# An antibody Fv against a carrier domain-containing protein

The target is a carrier domain-containing protein from Alphaproteobacteria.

Target sequence: MPLTSTALIHYLHDDLNIDQEIAPETELFSSGMLDSVAMTNIIMYLEETAGIVVRPADVTLENFDTVKAIVDYAHAGA

Starting Fv, with the heavy and light chains each numbered sequentially: VH: QVQLVQSGAEVKKPGSSVKVSCKASGYTFTIYLINWVRQAPGQGLEYLGIINTKFGGTNYNEKFKGRVTITADKSTSTAYMELSSLRSEDTAVYYCARTLLGGYSGKDAFDVWGQGTMVTVSS VL: DVVMTQSPLSLPVTLGQPASISCRSSQSLDNQYLGYSLYWFQQRPGQSPRRLIYQVSNRSSGVPDRFSGSGSGTDFTLKISRVEAEDVGVYYCMQGFQHPATFGQGTKLEIK

Computed backbone of the complex, before any changes:
Amino acid sequence: MPLTSTALIHYLHDDLNIDQEIAPETELFSSGMLDSVAMTNIIMYLEETAGIVVRPADVTLENFDTVKAIVDYAHAGA
Amino acid sequence: QVQLVQSGAEVKKPGSSVKVSCKASGYTFTIYLINWVRQAPGQGLEYLGIINTKFGGTNYNEKFKGRVTITADKSTSTAYMELSSLRSEDTAVYYCARTLLGGYSGKDAFDVWGQGTMVTVSS
Amino acid sequence: DVVMTQSPLSLPVTLGQPASISCRSSQSLDNQYLGYSLYWFQQRPGQSPRRLIYQVSNRSSGVPDRFSGSGSGTDFTLKISRVEAEDVGVYYCMQGFQHPATFGQGTKLEIK
């Protein structure tokens, strides 16, 4: 199942209870909006929904700091 | 209650293939990744690869890429590891072990192991 | 691949005495968001590996408190404060963050 930006934004709002507006380019971790607990939950979500195996060495701001980057990462790992 | 039960020992000739099964019980199969590890007689442990049991995504140790295939059957809660073009140095005990989705740093990584499957490759 | 180097590879110990096993990785195992992926396993003769320690220092359920883990960066240690007969076996460290996961060579603990 291809992950979409819309699905990930929905997850952040509904499951992680983020009330702030999120666009695909919104900085998630470098802004302080999300923390390491959220990172762990996002990794679980990606593996559960996109069926990939996240390599822990790939868990960096370059790959995970925006919804767009996370979706691109998940697609490349599919 | 939680357990991984592997298929029985196999004796194979060089050049053939072997497929080892790992049946999960006592937990929800699709929320755990399954790792495969082997151990040659008198030797240490060697990692083969991992599968996401829900949708089948895999990562393989590059050493075995092209010879190892890891699959999962959700309907039977069973993971499989197939090794092809067998050589005598593939003689080993093969283990499966589980890791929770996203649980790479926590108490749920490699917490349950199968009993092991001896594969002997000889002429 | 991350190389995990254990020492000693053979460890004869007198019952009741302490034991210490070193594990060194060829690169740092730290991850800003995930912590350390450093594990210790025990394999008793004829058995599957059993996880003793996860995340450097956390004991798995049912592991006696005489086992402890410590370390950071590239240097890690498993200690047994007072060796018992049931501790005979091979001990492996493992890193799980850098693909592929890799194990140390193993340390065979024996009673003198």
């Amino acid at each position: 199942m291809p992950l979409t930006s819309t699905a990930l934004i929905h997850y952040l709002h509904d499951d992680l209870n983020i009330d702030q507006e999120i666009a695909p380019e919104t900085e998630l971790f470098s802004s302080g909006m999300l923390d390491s607990v959220a990172m762990t939950n996002i990794i679980m979500y990606l593996e559960e929904t996109a069926g990939i195996v996240v390599r822990p060495a790939d868990v960096t701001l370059e790959n995970f700091d925006t919804v767009k980057a996370i979706v691109d990462y998940a697609h490349a790992g599919a | 209650q939680v357990q991984l039960v592997q298929s029985g020992a196999e004796v194979k000739k060089p050049g053939s293939s072997v497929k080892v099964s790992c049946k999960a019980s006592g937990y929800t199969f699709t929320i755990y990744l399954i790792n495969w590890v082997r151990q040659a007689p008198g030797q240490g442990l060697e990692y083969l690869g991992i599968i996401n049991t829900k949708f089948g995504g895999t990562n393989y140790n590059e050493k075995f890429k092209g010879r190892v295939t890891i699959t999962a059957d959700k309907s039977t809660s069973t993971a499989y590891m197939e090794l092809s073009s067998l050589r005598s140095e593939d003689t080993a005990v093969y283990y499966c072990a589980r890791t929770l989705l996203g649980g790479y740093s926590g108490k749920d990584a490699f917490d349950v192991w199968g009993q092991g499957t001896m594969v002997t490759v000889s002429s | 691949d991350v190389v995990m180097t254990q020492s000693p590879l053979s460890l004869p110990v007198t019952l009741g005495q302490p034991a210490s096993i070193s594990c060194r990785s060829s690169q740092s195992l730290d991850n800003q968001y995930l912590g350390y992926s450093l594990y210790w396993f025990q394999q008793r003769p004829g058995q599957s590996p059993r996880r003793l320690i996860y995340q450097v220092s956390n004991r798995s359920s049912g592991v006696p408190d005489r086992f402890s883990g410590s370390g950071s960066g590239t240097d890690f240690t498993l200690k047994i404060s007072r060796v018992e007969a049931e501790d005979v076996g091979v001990y492996y460290c493992m890193q799980g963050f850098q693909h592929p996961a890799t194990f140390g060579q193993g340390t065979k603990l024996e009673i003198k």

Every structure and outcome here comes from computation, and none has been measured.

## Light CDR1 and the patch around target Met39

The light p.Tyr33Arg swap is predicted to reduce affinity sharply. In the starting design, our first incumbent, light Tyr33 rests against target Phe29, Ser36, Met39 and Leu61, a mostly nonpolar patch. The arginine variant cannot be placed reliably, so there are no new contacts to read. A flexible, charged side chain is probably a poor substitute for a ring on such a surface.

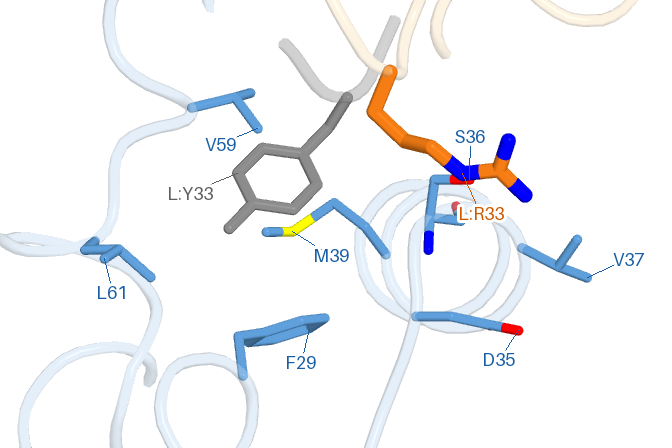
Light p.Tyr33Arg is overlaid on the incumbent's pose near target Phe29, Ser36, Met39 and Leu61, with the old side chain gray, the new one orange and target residues blue. Each close-up shows one of several predicted models, with close polar atoms joined by dashes; the discussion ignores those that don't recur across predictions.

For light p.Tyr33Trp, we'd expect stronger binding than the incumbent's. Tryptophan keeps the tyrosine's partners and also reaches target Val59 and Thr60, suggesting that the larger ring covers the patch more fully. Elsewhere, the framework residue heavy Tyr47 gains a hydrogen bond to target Arg55. This variant becomes the incumbent.

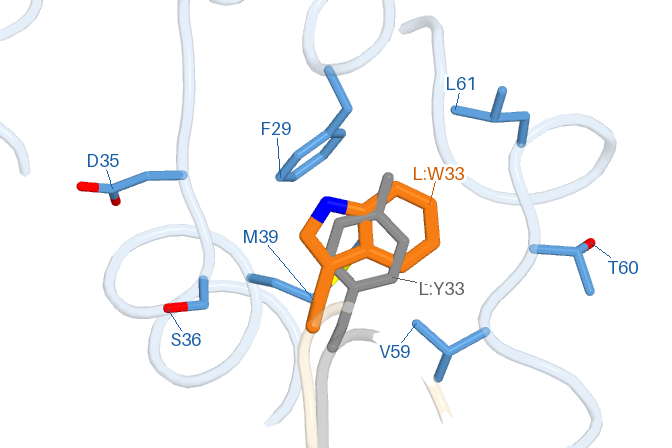
Light p.Tyr33Trp is shown with target Phe29, Ser36, Met39, Val59, Thr60 and Leu61.

## Heavy CDR3 beside target Glu47

Heavy p.Gly102Ile brings a predicted loss in complex formation. Glycine hydrogen-bonds to target Glu47 through its backbone; isoleucine keeps that bond and adds contact with target Ile43. The contacts alone don't explain the loss. Glycine allows backbone angles that other residues find costly, and the loop may need that freedom.

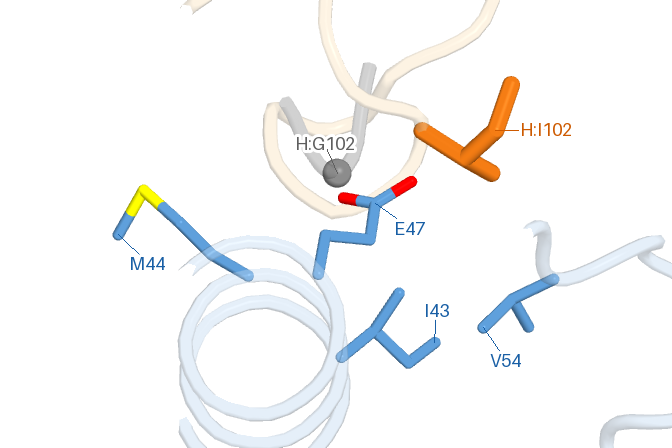
Heavy p.Gly102Ile appears beside target Ile43, Met44, Glu47 and Val54.

Modelled affinity after heavy p.Gly102Leu is reduced. Leucine also meets target Ile43, but the backbone bond to target Glu47 disappears. Although heavy Leu33 gains contact with target Val53, heavy CDR2 loses hydrogen bonds to target Gly51 and Ile52 and a salt bridge to target Glu48. Both bulky replacements suggest that reaching Ile43 is not worth giving up glycine.

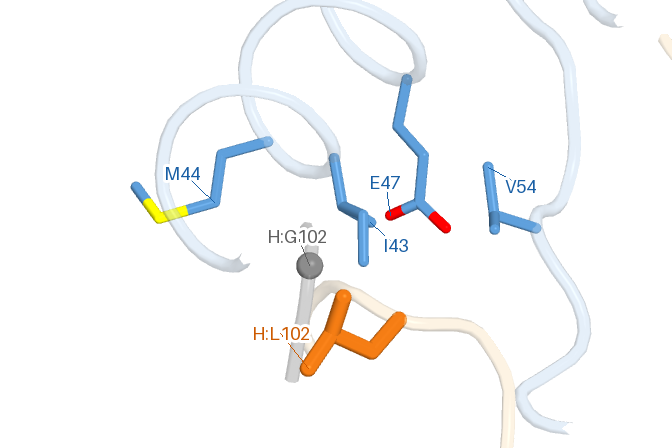
Heavy p.Gly102Leu is drawn with target Ile43, Met44, Glu47 and Val54.

## Around target Pro56 and Glu48

In the modelled complex, light p.Asn31Tyr is an affinity-reducing change. In the incumbent, this CDR1 asparagine hydrogen-bonds to the backbone of target Pro56 and Val59, whereas tyrosine simply leans on Pro56. Heavy-chain contacts also shift, with both gains and losses. A compact amide seems to fit this stretch of backbone better than a ring does.

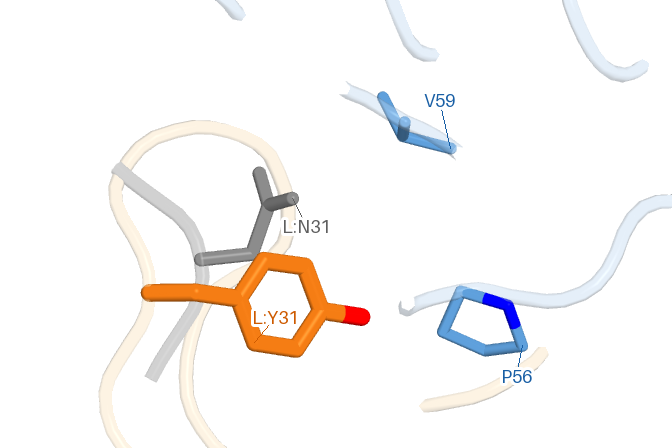
Light p.Asn31Tyr is shown next to target Pro56 and Val59.

With heavy p.Leu101Arg, binding is expected to be weaker than the incumbent's. The CDR3 leucine lies against target Glu47 and Glu48, and arginine retains both contacts while adding a salt bridge to Glu48. Heavy Asn59 and Tyr104 gain contacts, but heavy Tyr47 loses its bond to target Arg55. One reading is that the new charge pair does not repay the cost of stripping water from it.

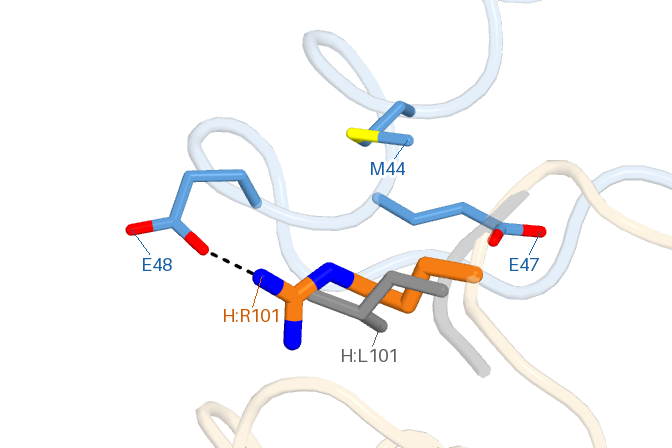
Heavy p.Leu101Arg appears with target Met44, Glu47 and Glu48.

Heavy p.Lys54Asn makes essentially no difference to predicted complex formation. The CDR2 lysine touches target Glu48 and forms a salt bridge with it; asparagine bonds to that residue's backbone instead. Heavy Tyr104 also gains hydrogen bonds to target Glu47 and Val54. Either these bonds compensate or the salt bridge is worth little. The incumbent keeps its lysine.

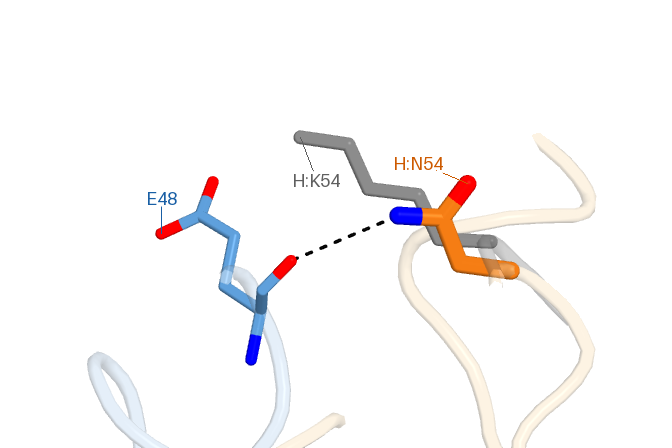
Heavy p.Lys54Asn is drawn beside target Glu48.

## The light chain at target Arg55 and Pro56

Predicted affinity after light p.Ala101Thr is improved. This CDR3 alanine has no persistent contact with the target, while threonine hydrogen-bonds to target Arg55. The backbone of light Gly96 now bonds to the same arginine, and heavy Leu33 meets target Val53. Heavy CDR2 gives up contacts with target Glu48 and a backbone bond to target Gly51, but better anchoring of Arg55 plausibly outweighs that. The swap joins light Trp33 in the incumbent.

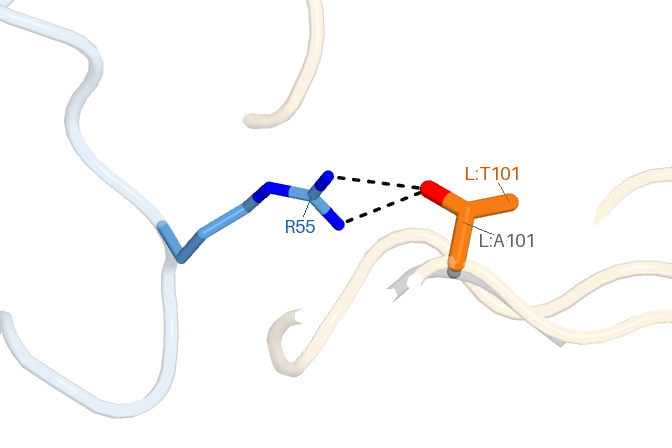
Light p.Ala101Thr is shown with target Arg55.

Light p.Ser37Met is computed to be an affinity-lowering swap. The CDR1 serine only grazes target Pro56, and methionine makes fuller contact. However, heavy Tyr47 and Tyr104 lose contacts with target Arg55, while others rearrange around target Gly51 and Val53. The longer side chain may nudge the target out of a better seating.

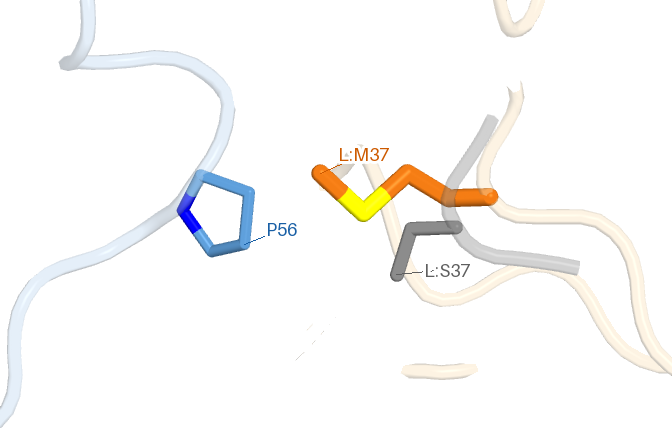
Light p.Ser37Met appears next to target Pro56.

For light p.His99Glu, we'd expect binding on par with the incumbent's. Both side chains lie against target Arg55 from CDR3, and glutamate adds a salt bridge, while heavy Ser105 picks up target Ile43. The arginine already has hydrogen-bond partners, so another polar partner may offer little. Histidine stays.

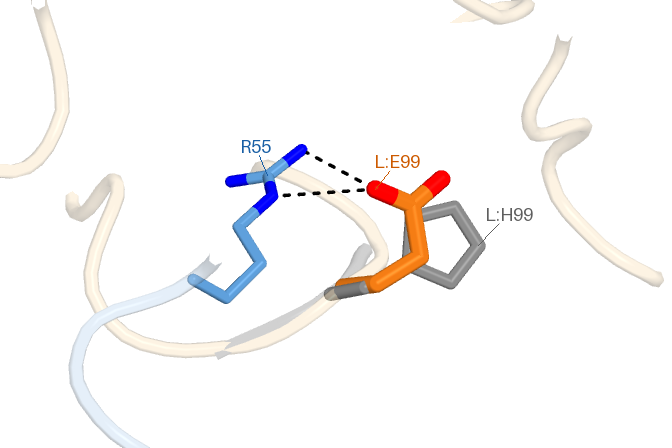
Light p.His99Glu is drawn with target Arg55.

## Light CDR1 and heavy CDR2

The predicted consequence of light p.Trp33Asn is a large loss in binding. Tryptophan spans the patch that includes target Phe29, Met39 and Leu61, whereas the asparagine variant yields no trustworthy bound arrangement. Together with the arginine result, this suggests that the site needs a broad aromatic face, which neither polar replacement supplies.

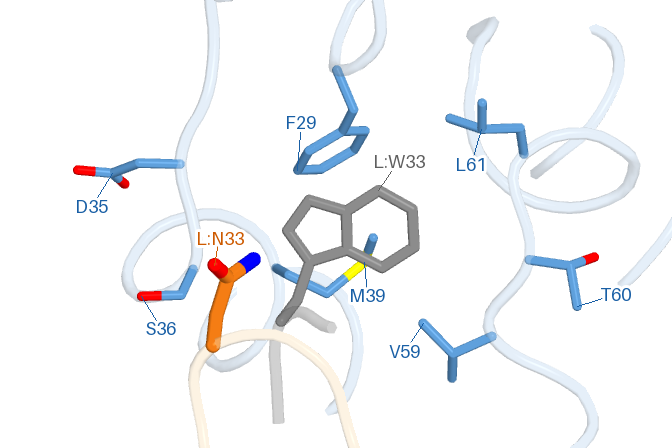
Light p.Trp33Asn is overlaid on the incumbent's pose near target Phe29, Met39, Val59 and Leu61.

Computed affinity after light p.Asn31Trp is greatly reduced. Tryptophan preserves the hydrogen bonds to the backbone of target Pro56 and Val59, and it presses against both residues and target Thr60. Its neighbor light Trp33, however, loses target Val59, Thr60 and Leu61. The two rings appear to compete for one surface, which shows why a swap must be read together with its neighbors.

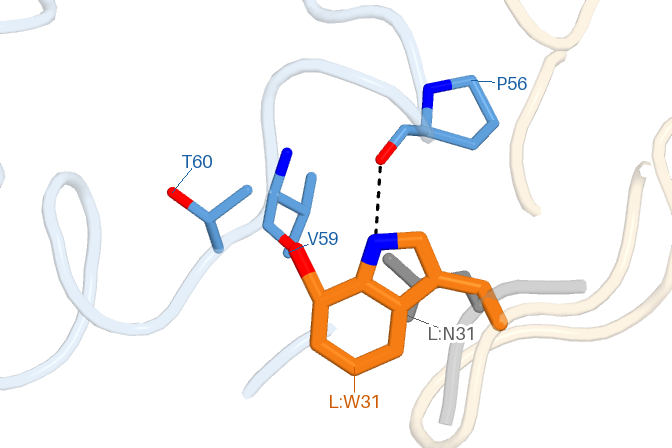
Light p.Asn31Trp is shown with target Pro56, Val59 and Thr60.

Heavy p.Phe55Tyr is predicted to be an affinity-neutral change. Either ring in this CDR2 position sits against target Thr49 and Gly51. The added hydroxyl finds no bonding partner on the target and apparently causes no trouble, so the incumbent is unchanged.

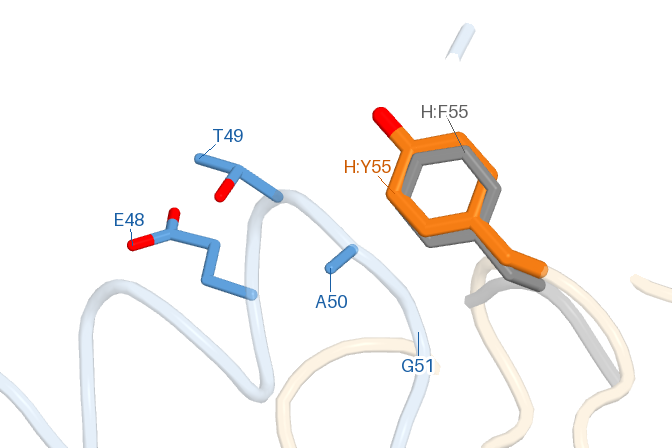
Heavy p.Phe55Tyr appears beside target Glu48, Thr49, Ala50 and Gly51.

For light p.Asn31Met, we'd expect far weaker binding than the incumbent's. Methionine touches target Pro56 but makes neither of the asparagine's backbone bonds, and light Trp33 loses contact with target Val59 and Thr60. All the replacements tried here are larger than asparagine and all fare worse, even with the bonds preserved, so size is the likeliest common problem.

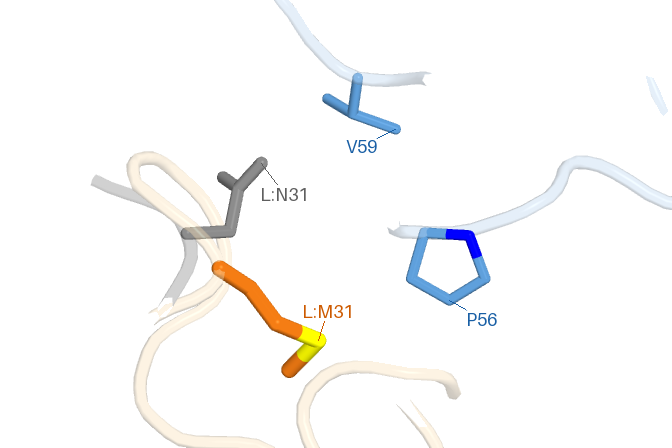
Light p.Asn31Met is drawn with target Pro56 and Val59.

Light p.Asp30Tyr brings a predicted gain in complex formation. Neither residue makes lasting contact with the target, so the contacts offer no explanation. The swap might influence the shape of the CDR1 loop, or remove a negative charge facing an acidic target, but both ideas are conjecture. It is carried forward.

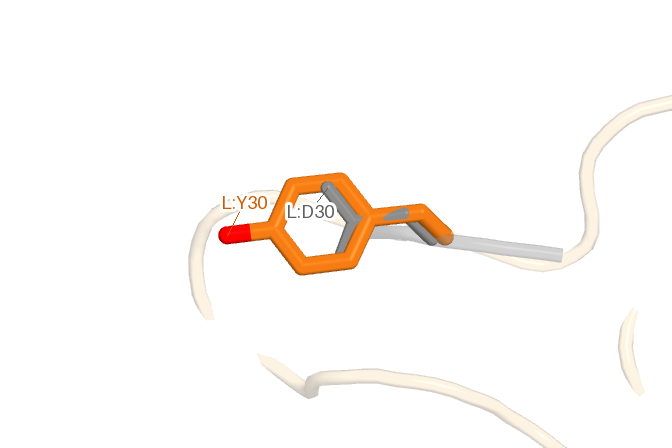
Light p.Asp30Tyr is shown with no target residue close enough to draw.

## The whole interface

The best design combines light p.Tyr33Trp, p.Ala101Thr and p.Asp30Tyr with an unchanged heavy chain. It is predicted to bind far better than the start, and its interface is modelled with confidence.

Final sequence: VH: QVQLVQSGAEVKKPGSSVKVSCKASGYTFTIYLINWVRQAPGQGLEYLGIINTKFGGTNYNEKFKGRVTITADKSTSTAYMELSSLRSEDTAVYYCARTLLGGYSGKDAFDVWGQGTMVTVSS VL: DVVMTQSPLSLPVTLGQPASISCRSSQSLYNQWLGYSLYWFQQRPGQSPRRLIYQVSNRSSGVPDRFSGSGSGTDFTLKISRVEAEDVGVYYCMQGFQHPTTFGQGTKLEIK

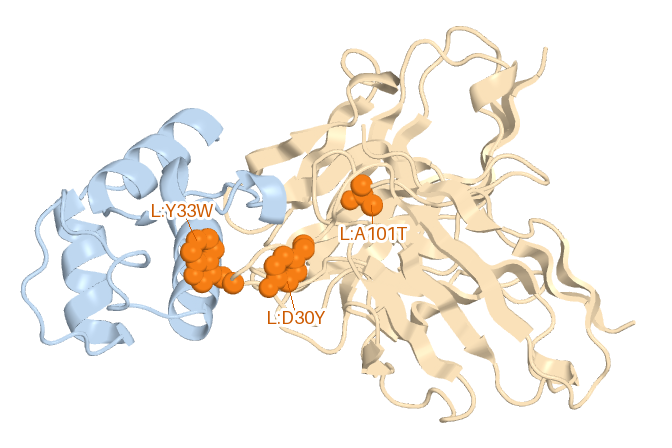
The final complex shows the target in pale blue and the binder in pale orange, with side chains that differ from the start as orange spheres.

## What this target wants from a binder

The predictions favor a large aromatic residue at light position 33, with tryptophan the best of those tried, covering target Phe29, Met39, Val59 and Leu61. Beside it they favor a compact asparagine at light 31, which bonds to the target backbone and leaves room for the ring. Light Leu34 adds nonpolar contact with target Ile43, Pro56 and Val59, though no variant tests it. Tyrosine is preferred to aspartate at light 30, for reasons that remain unclear.

Around target Arg55, the favored arrangement uses neutral hydrogen-bond partners: light Thr101, the light Gly96 backbone and heavy Tyr47. Along the target helix bearing Glu47 and Glu48, the predictions favor keeping heavy Leu101 and Gly102. Heavy CDR2 is more forgiving, accepting asparagine at 54 or tyrosine at 55.

They disfavor arginine or asparagine at light 33, and extra bulk at light 31, light 37 or heavy 102. They also give no reason to chase salt bridges, since the one added at light 99 leaves predicted binding about the same and the one at heavy 101 comes with a loss.